User: The target is an SprT-like family protein: MNIPSAEYFEVFLDKIYHCKKPFEVKVRDRMPKTRMGSYSPSFYRINIYSKWIVACPLEEIAIHEYAHHIHWTEHEGHRRKGDDRMHGKNFWRIYSALMSNAIRLGLYNDNLIEDIVTK

The starting minibinder is: MKKKIKLTPRFFMLVGKLYAYAVENGLDPEFVKRLEKALDSGSIDEETKREVIEEAKKLVKSNGLKSVFEKYL

Structure prediction before any mutation:
Amino acid sequence: MNIPSAEYFEVFLDKIYHCKKPFEVKVRDRMPKTRMGSYSPSFYRINIYSKWIVACPLEEIAIHEYAHHIHWTEHEGHRRKGDDRMHGKNFWRIYSALMSNAIRLGLYNDNLIEDIVTK
Amino acid sequence: MKKKIKLTPRFFMLVGKLYAYAVENGLDPEFVKRLEKALDSGSIDEETKREVIEEAKKLVKSNGLKSVFEKYL
Repeated sequence: MNIPSAEYFEVFLDKIYHCKKPFEVKVRDRMPKTRMGSYSPSFYRINIYSKWIVACPLEEIAIHEYAHHIHWTEHEGHRRKGDDRMHGKNFWRIYSALMSNAIRLGLYNDNLIEDIVTK
Repeated sequence: MKKKIKLTPRFFMLVGKLYAYAVENGLDPEFVKRLEKALDSGSIDEETKREVIEEAKKLVKSNGLKSVFEKYL
């Protein structure tokens, strides 16, 4: 399987939405059991666990973690409270806006729900 | 006593997408609350899991996946 570089994901995410705060992407050759990616707020770092490509497009993972970066740096995610908790309502609204932009721009075609329910 | 099933990472993302849809489209408030609890705890009971799968199938069947994200534009 072709595993894109960290630079590919950095360009990909920036095309979807240009965040005012910088971020970096790390592509890690692992498949942790409990997560497909992670976001480290202290380092503005998105981790993509690339062995998860067998179950999920890596672009999907990248968009998910980018929503955490935007939530943390451009919204109230740093408060970790109420609707601004890690996977609270405001995270999912940011995620949905990013996904909508990606689809509208022709950068990503979201098939995850269909893939899960048609197995 | 309701049995809880730990969400796989893939199923967690499904629940999250459905939650965003349910909030924006005014689905049953009790269902929305159960999705929220599942996302917060990382676990889900059998009944709620069944509802999630059924709602997701409706969205696929109706091509609602496109309309969910287009509405955020």

Where do they meet?

Model: Binder helix 1 lies across a mostly helical site, touching the target's Met36, Trp92, Ile113 and Ile116. Its Lys17 pairs with the target's Glu60 and Asp110. Helix 2 offers acidic side chains to target Arg85, while helices 3 and 4 reach the target's Val117, Ile113 and Ser100. All structures and outcomes here are computed predictions, not laboratory measurements.

User: What does R10K/L14M do?

Model: Predicted binding is essentially unchanged. Like arginine, binder Lys10 hydrogen-bonds to the backbone of target Ala55, and like leucine, binder Met14 rests against the target's Ile113 and Ile116. These conservative changes appear to do the same jobs. The starting design remains the incumbent, the best so far, on which each round builds.

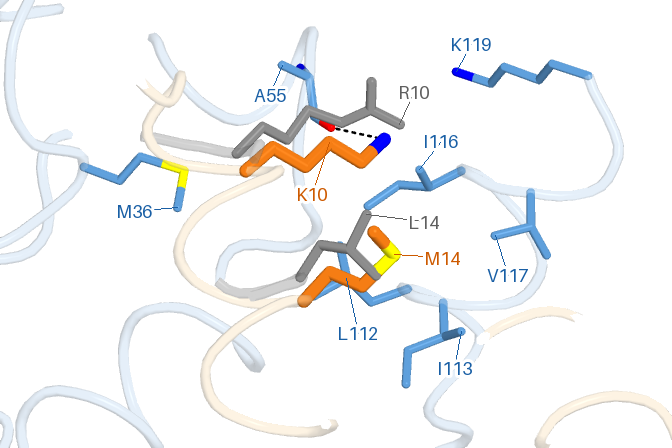
R10K/L14M near target Ala55, Ile113 and Ile116, with old side chains gray, new ones orange and target residues blue. The close-ups each come from a single predicted structure, whose polar contacts are dashed; the text goes by what most predictions agree on, which may be fewer bonds.

User: And E24P/E36I?

Model: The modelled interaction holds about level, so the incumbent stays. The binder gives up salt bridges to the target's Arg93 and Arg85, and the new side chains make little contact. Binder Ala20 now meets target Tyr95, but the contacts don't clearly explain why the losses cost so little.

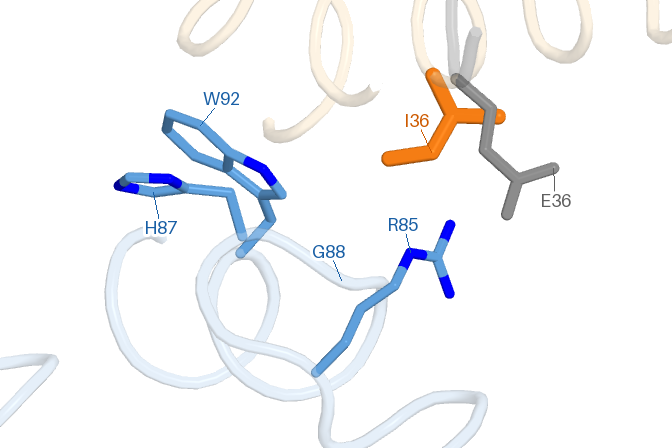
E36I beside target Arg85, His87 and Trp92.

User: What about G16A/Y72W?

Model: This is predicted to impair binding severely, and no reliable bound arrangement emerges. In the incumbent, binder Gly16 just grazes target Trp92, and binder Tyr72 grazes target Ala97. Even a methyl group at position 16 might crowd helix 1 off the site, though the bulkier tryptophan could also be responsible.

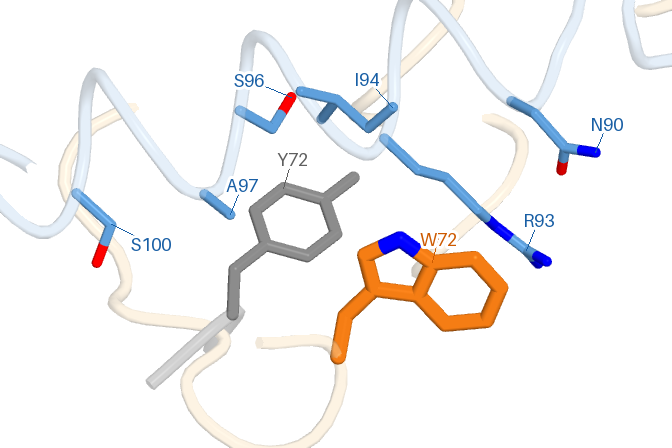
Y72W laid onto the earlier design's pose, near target Arg93, Ser96 and Ala97.

User: How does F12S/M13I/G16N fare?

Model: Predicted binding drops sharply, again without a trustworthy placement. Binder Phe12 normally lies against the target's His87 and Trp92, and binder Met13 against its Met36, Glu60 and His64. Losing an aromatic ring, branching a flexible side chain and enlarging the glycine could each spoil the fit.

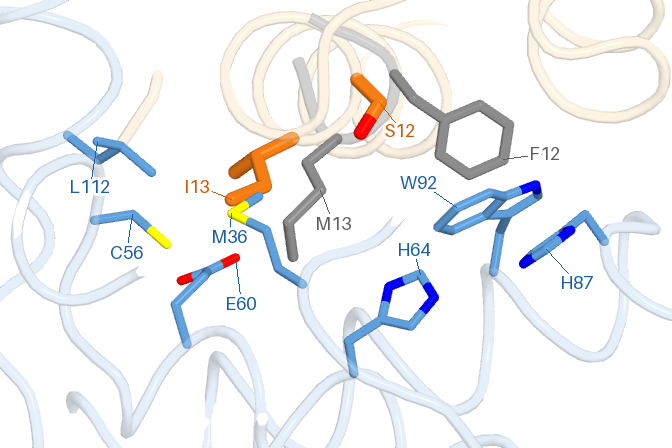
M13I and F12S among target Met36, Glu60, His64, His87 and Trp92.

User: What happens with K17I/F69Y/Y72F?

Model: The modelled interaction gets weaker. Binder Ile17 still touches target Tyr95, but cannot reproduce lysine's hydrogen bond to it or the salt bridges to the target's Glu60 and Asp110. Binder Tyr69 shifts toward target Asn101 and Arg104, and binder Phe72 settles against target Arg93, Ile94 and Ala97. The lost charge is a plausible cause, though it isn't isolated.

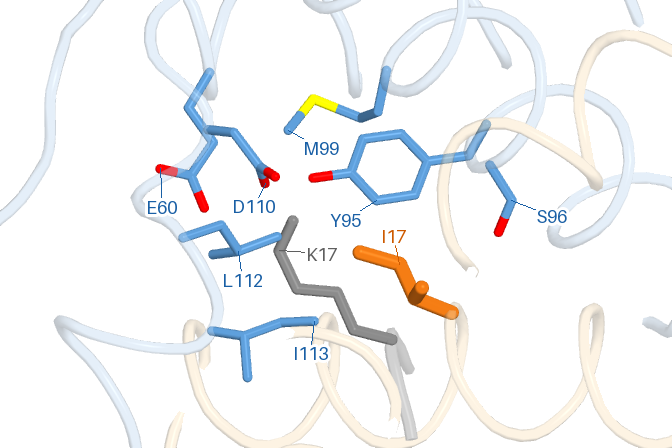
K17I near target Glu60, Tyr95 and Asp110.

User: And E36D/F69Y?

Model: Predicted binding improves, and this becomes the incumbent. Binder Asp36 preserves the salt bridge to target Arg85. Binder Tyr69 keeps phenylalanine's contacts with the target's Ser96 and Ser100, adds its Met99 and Ile103, and hydrogen-bonds to its Asp110. A ring with a polar tip seems suited to this mixed surface, although the shorter acid may contribute too.

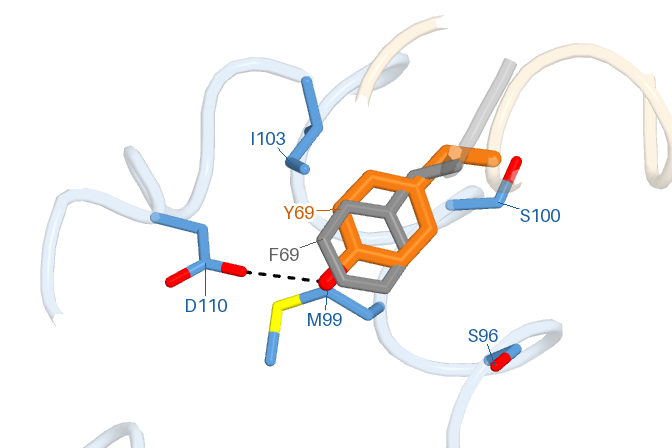
F69Y with target Ser96, Met99, Ser100, Ile103 and Asp110.

User: What comes of L14A/A20I/V68F?

Model: The modelled interaction gets much stronger, so these changes join E36D/F69Y in the incumbent. Binder Ile20 sits against the target's Trp92 and Arg93, apparently filling space that alanine left open. Binder Ala14 has only light contact with the target's Ile113 and Ile116, where leucine was packed, and binder Phe68, like valine, merely brushes target Ser96.

Elsewhere, binder Tyr72 gains a hydrogen bond to the backbone of target Arg93, while binder Tyr69 loses its bond to target Asp110. Redistributing bulk along helix 1 may seat it better, but no single change can take the credit.

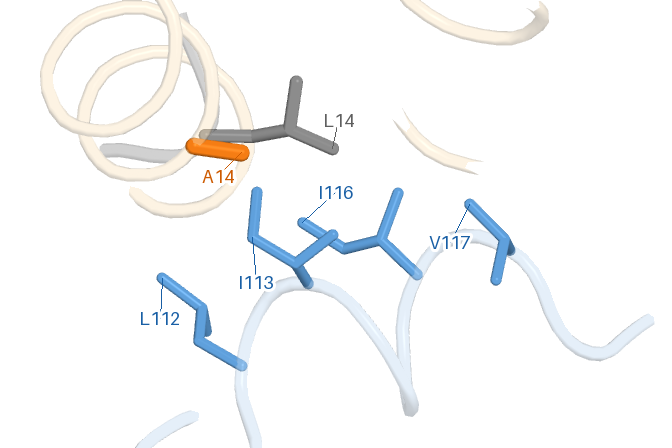
L14A facing target Leu112, Ile113, Ile116 and Val117.

User: How about F11V/Y69M?

Model: Predicted binding is greatly reduced. Binder Val11 no longer reaches target Ile116. Binder Met69 retains target Ile103 but loses the target's Ser96, Met99 and Ser100, including the backbone hydrogen bond. The aromatic rings probably cover surface that these replacements cannot.

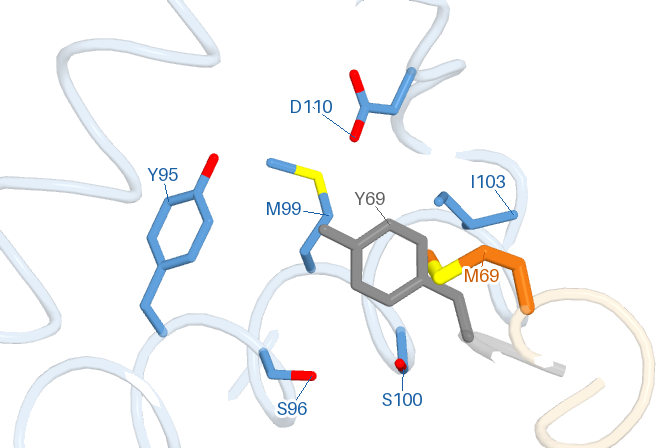
Y69M near target Ser96, Met99, Ser100 and Ile103.

User: What does G16V/L73Q do?

Model: It is predicted to impair binding heavily, leaving no dependable complex to inspect. Binder Leu73 only skims target Arg104 in the incumbent, so suspicion falls on binder Gly16. Designs with alanine, asparagine or valine there all lack a reliable placement, suggesting little room beside target Trp92, though each carries other changes.

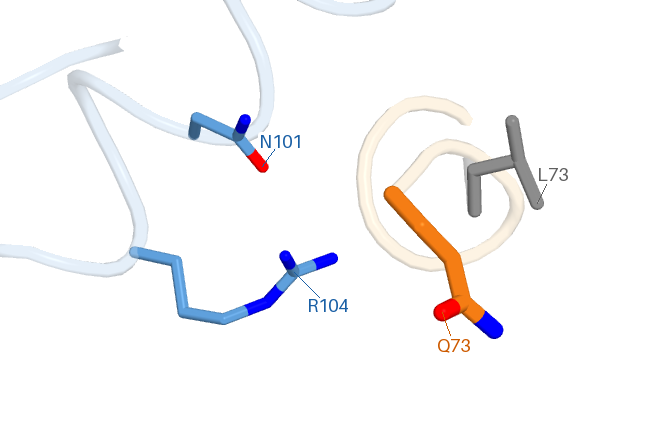
L73Q beside target Asn101 and Arg104.

User: And E24Q/D40L?

Model: The modelled interaction weakens. Binder Glu24 and Asp40 form salt bridges with the target's Arg93 and Arg85 respectively, and their neutral replacements hardly touch those arginines. Charge pairing may help here, but losing Glu24 is tolerated in the E24P/E36I round, so Asp40 or the altered background may make the difference.

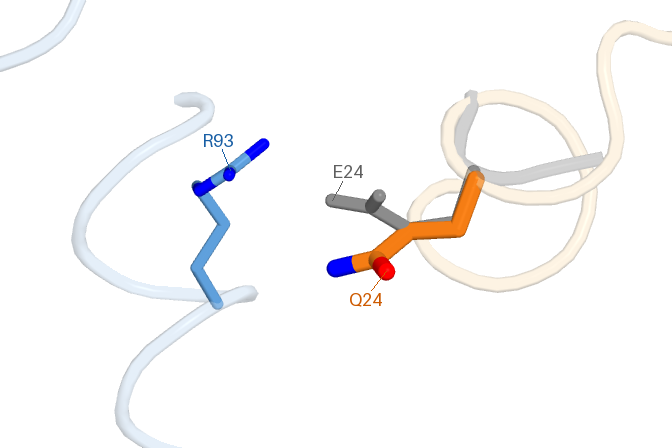
E24Q next to target Arg93.

User: What is the result of P9L/V60L/Y72Q?

Model: Predicted binding falls steeply. Binder Leu9 keeps proline's partners, the target's Thr34, Arg35, Met36 and Trp52, and binder Leu60 keeps valine's. Binder Gln72 moves toward target Ser100 and Arg104, giving up tyrosine's bond to the backbone of target Arg93. Binder Met13 also loses target Met36, so helix 1 may shift without its rigid proline, but the contacts single out no cause.

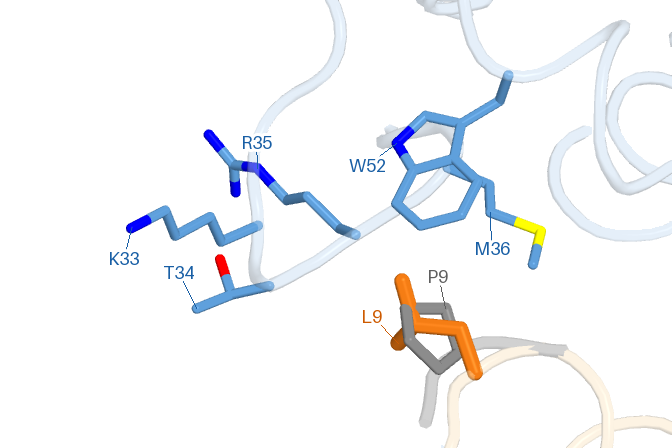
P9L against target Thr34, Arg35, Met36 and Trp52.

User: How does K17L/I20M/D36E compare?

Model: The modelled interaction is much weaker than the incumbent's. Binder Met20 still covers the target's Trp92 and Arg93, and binder Glu36 still pairs with target Arg85. Binder Leu17 keeps nonpolar contacts but forfeits the polar bonds to the target's Glu60, Asp110 and Tyr95. Removing the lysine's positive charge from between those acids is the likeliest cost.

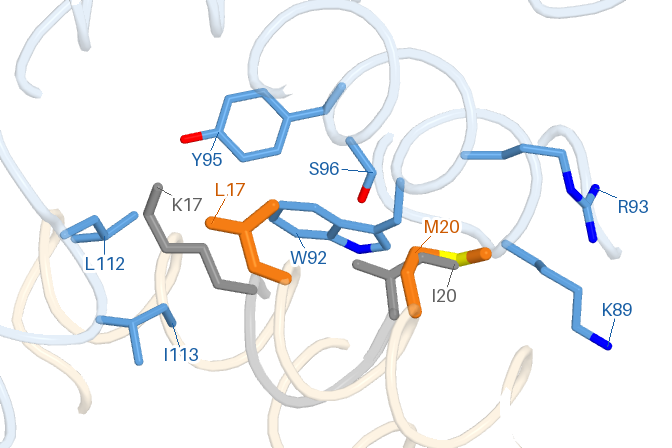
K17L and I20M near target Trp92, Arg93, Tyr95 and Ile113.

User: What about Y19L/D36E/Y69W?

Model: A large loss of binding is predicted. Binder Leu19 holds on to target Trp92 but loses target Lys89. Binder Glu36 keeps its salt bridge yet approaches target Asp83, which may repel it. Binder Trp69 retains most of tyrosine's contacts and hydrogen-bonds to target Asp110, while binder Lys17 loses its bond to target Tyr95. Several small disturbances may be adding up.

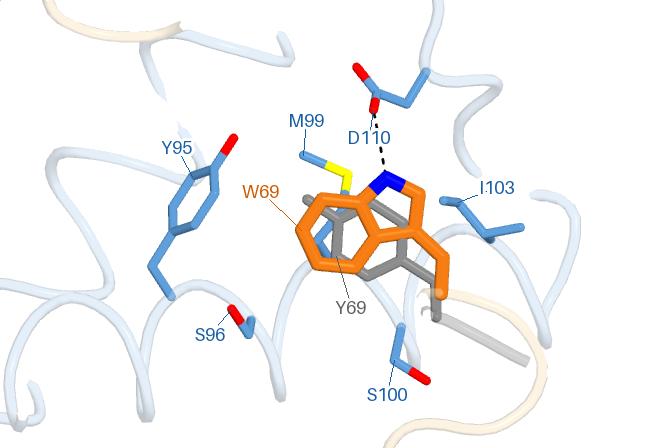
Y69W among target Ser96, Met99, Ile103 and Asp110.

User: And K17L/Y19L?

Model: The modelled interaction gets far weaker. Binder Leu17 touches only the target's Leu112 and Ile113, with none of lysine's polar bonds, and binder Leu19 scarcely reaches target Lys89 and Trp92, where tyrosine lay. Binder Arg10 picks up target Glu60, but lets go of target Ala55 and Ile116, and apparently cannot compensate.

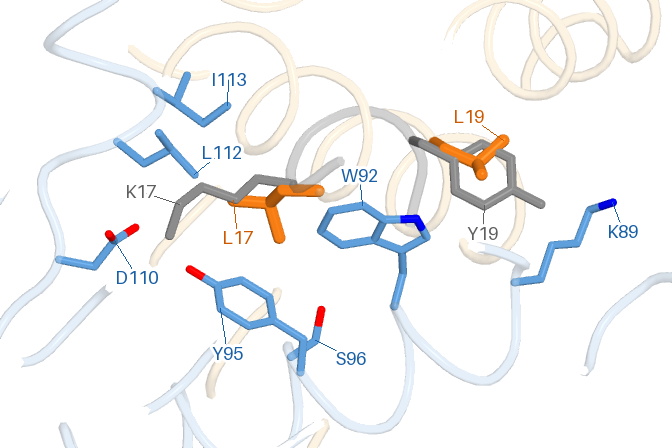
K17L/Y19L with target Lys89, Trp92, Tyr95 and Asp110.

User: What happens with L39K/K66Q?

Model: Predicted binding is reduced. Binder Lys39 maintains leucine's contact with target Trp92 and adds a hydrogen bond to the backbone of target His87, but brings positive charge close to target Arg85. Binder Gln66 loses the incumbent's salt bridge to target Glu114. Either electrostatic penalty could outweigh the new bond.

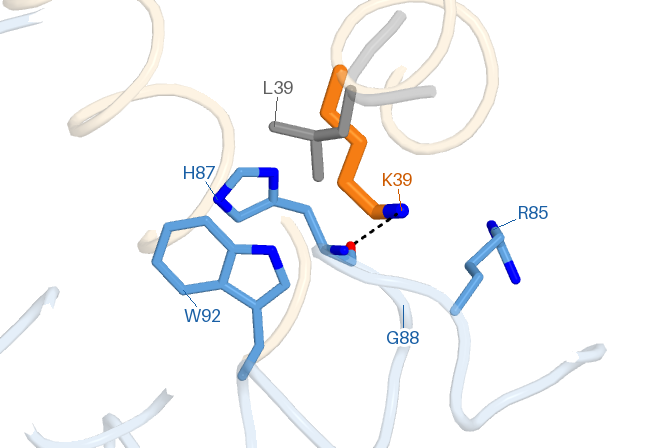
L39K near target Arg85, His87 and Trp92.

User: How does K17D/Y69L do?

Model: This pair is predicted to impair binding greatly. Binder Asp17 puts a negative charge near target Glu60, presumably turning attraction into repulsion. Binder Leu69, like methionine earlier, touches only target Ile103 and loses the backbone hydrogen bond to target Ser100.

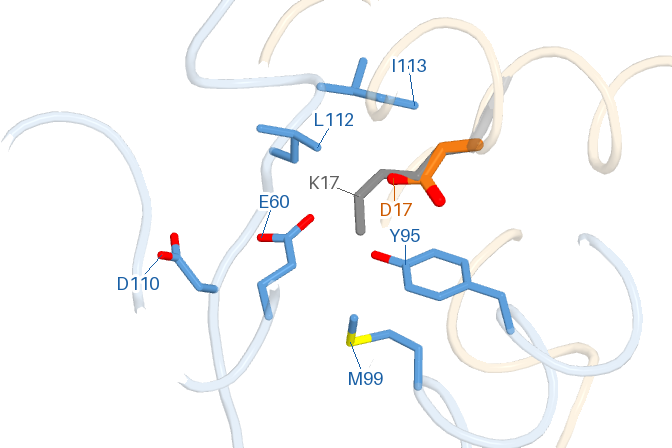
K17D beside target Glu60, Tyr95 and Asp110.

User: What does P9Q/K66E give?

Model: A weaker modelled interaction. Binder Gln9 hydrogen-bonds to the backbone of target Thr34 but loses proline's contact with target Trp52. Reversing the charge at binder position 66 removes the salt bridge to target Glu114. Both rounds that replace Lys66 lose ground, which hints that this pairing matters without isolating it.

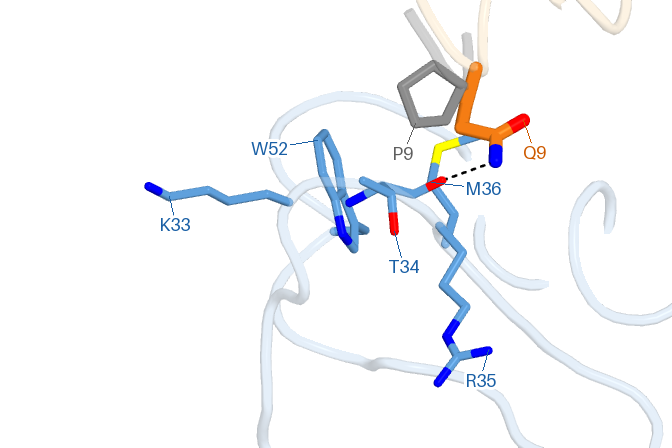
P9Q near target Thr34, Arg35, Met36 and Trp52.

User: And A14V/Y19H?

Model: Predicted binding declines. Binder Val14 fits more closely than alanine against the target's Ile113 and Ile116, but binder Phe11 loses its hold on that same Ile116. Binder His19 makes only glancing contact with target Lys89 and Trp92. As with leucine, the smaller side chain may fail to span the surface that tyrosine covers.

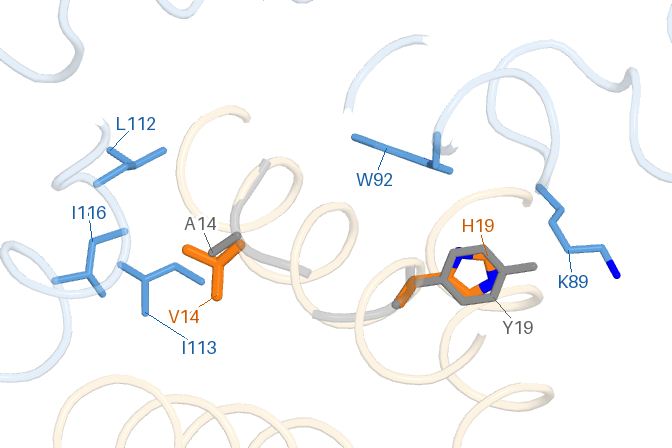
A14V/Y19H with target Lys89, Trp92, Ile113 and Ile116.

User: Which design comes out best overall?

Model: The incumbent carrying L14A/A20I/E36D/V68F/F69Y, whose predicted binding is much stronger than the starting design's and whose interface is modelled with confidence.

Its sequence is: MKKKIKLTPRFFMAVGKLYIYAVENGLDPEFVKRLDKALDSGSIDEETKREVIEEAKKLVKSNGLKSFYEKYL

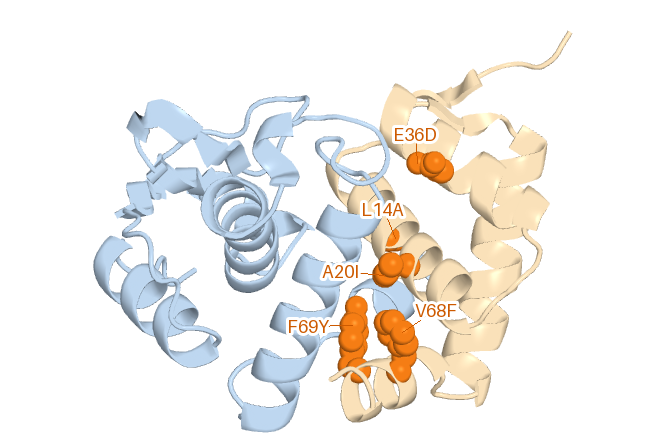
The whole final complex, with the target pale blue, the binder pale orange and side chains that differ from the start as orange spheres.

User: So what does this target want from a binder?

Model: The predictions favor a closely seated helix 1, although changes always come in groups, so each preference is an inference. Binder Lys17 supplies a positive charge between the target's Glu60 and Asp110. Around target Trp92, the favored binder has a tiny Gly16, aromatic Phe12 and Tyr19, and hydrophobic Ile20 and Leu39. Binder Pro9 and Met13 cover target Met36, while binder Phe11 and a small Ala14 face target Ile116.

Beyond that helix, the predictions favor binder Tyr69 against the target's Ser96, Met99, Ser100 and Ile103, with binder Tyr72 nearby. They also favor complementary charges at the rim: binder Asp36 and Asp40 toward target Arg85, and binder Lys66 toward target Glu114. The binder's acids at 24 and 36 look less essential.

The changes to avoid in the binder are those that accompany weaker predicted binding: any enlargement of Gly16, a hydrophobic or acidic residue at 17, smaller side chains at 11 or 19, replacement of Pro9 or Lys66, methionine, leucine or tryptophan at 69, and a positive charge beside target Arg85.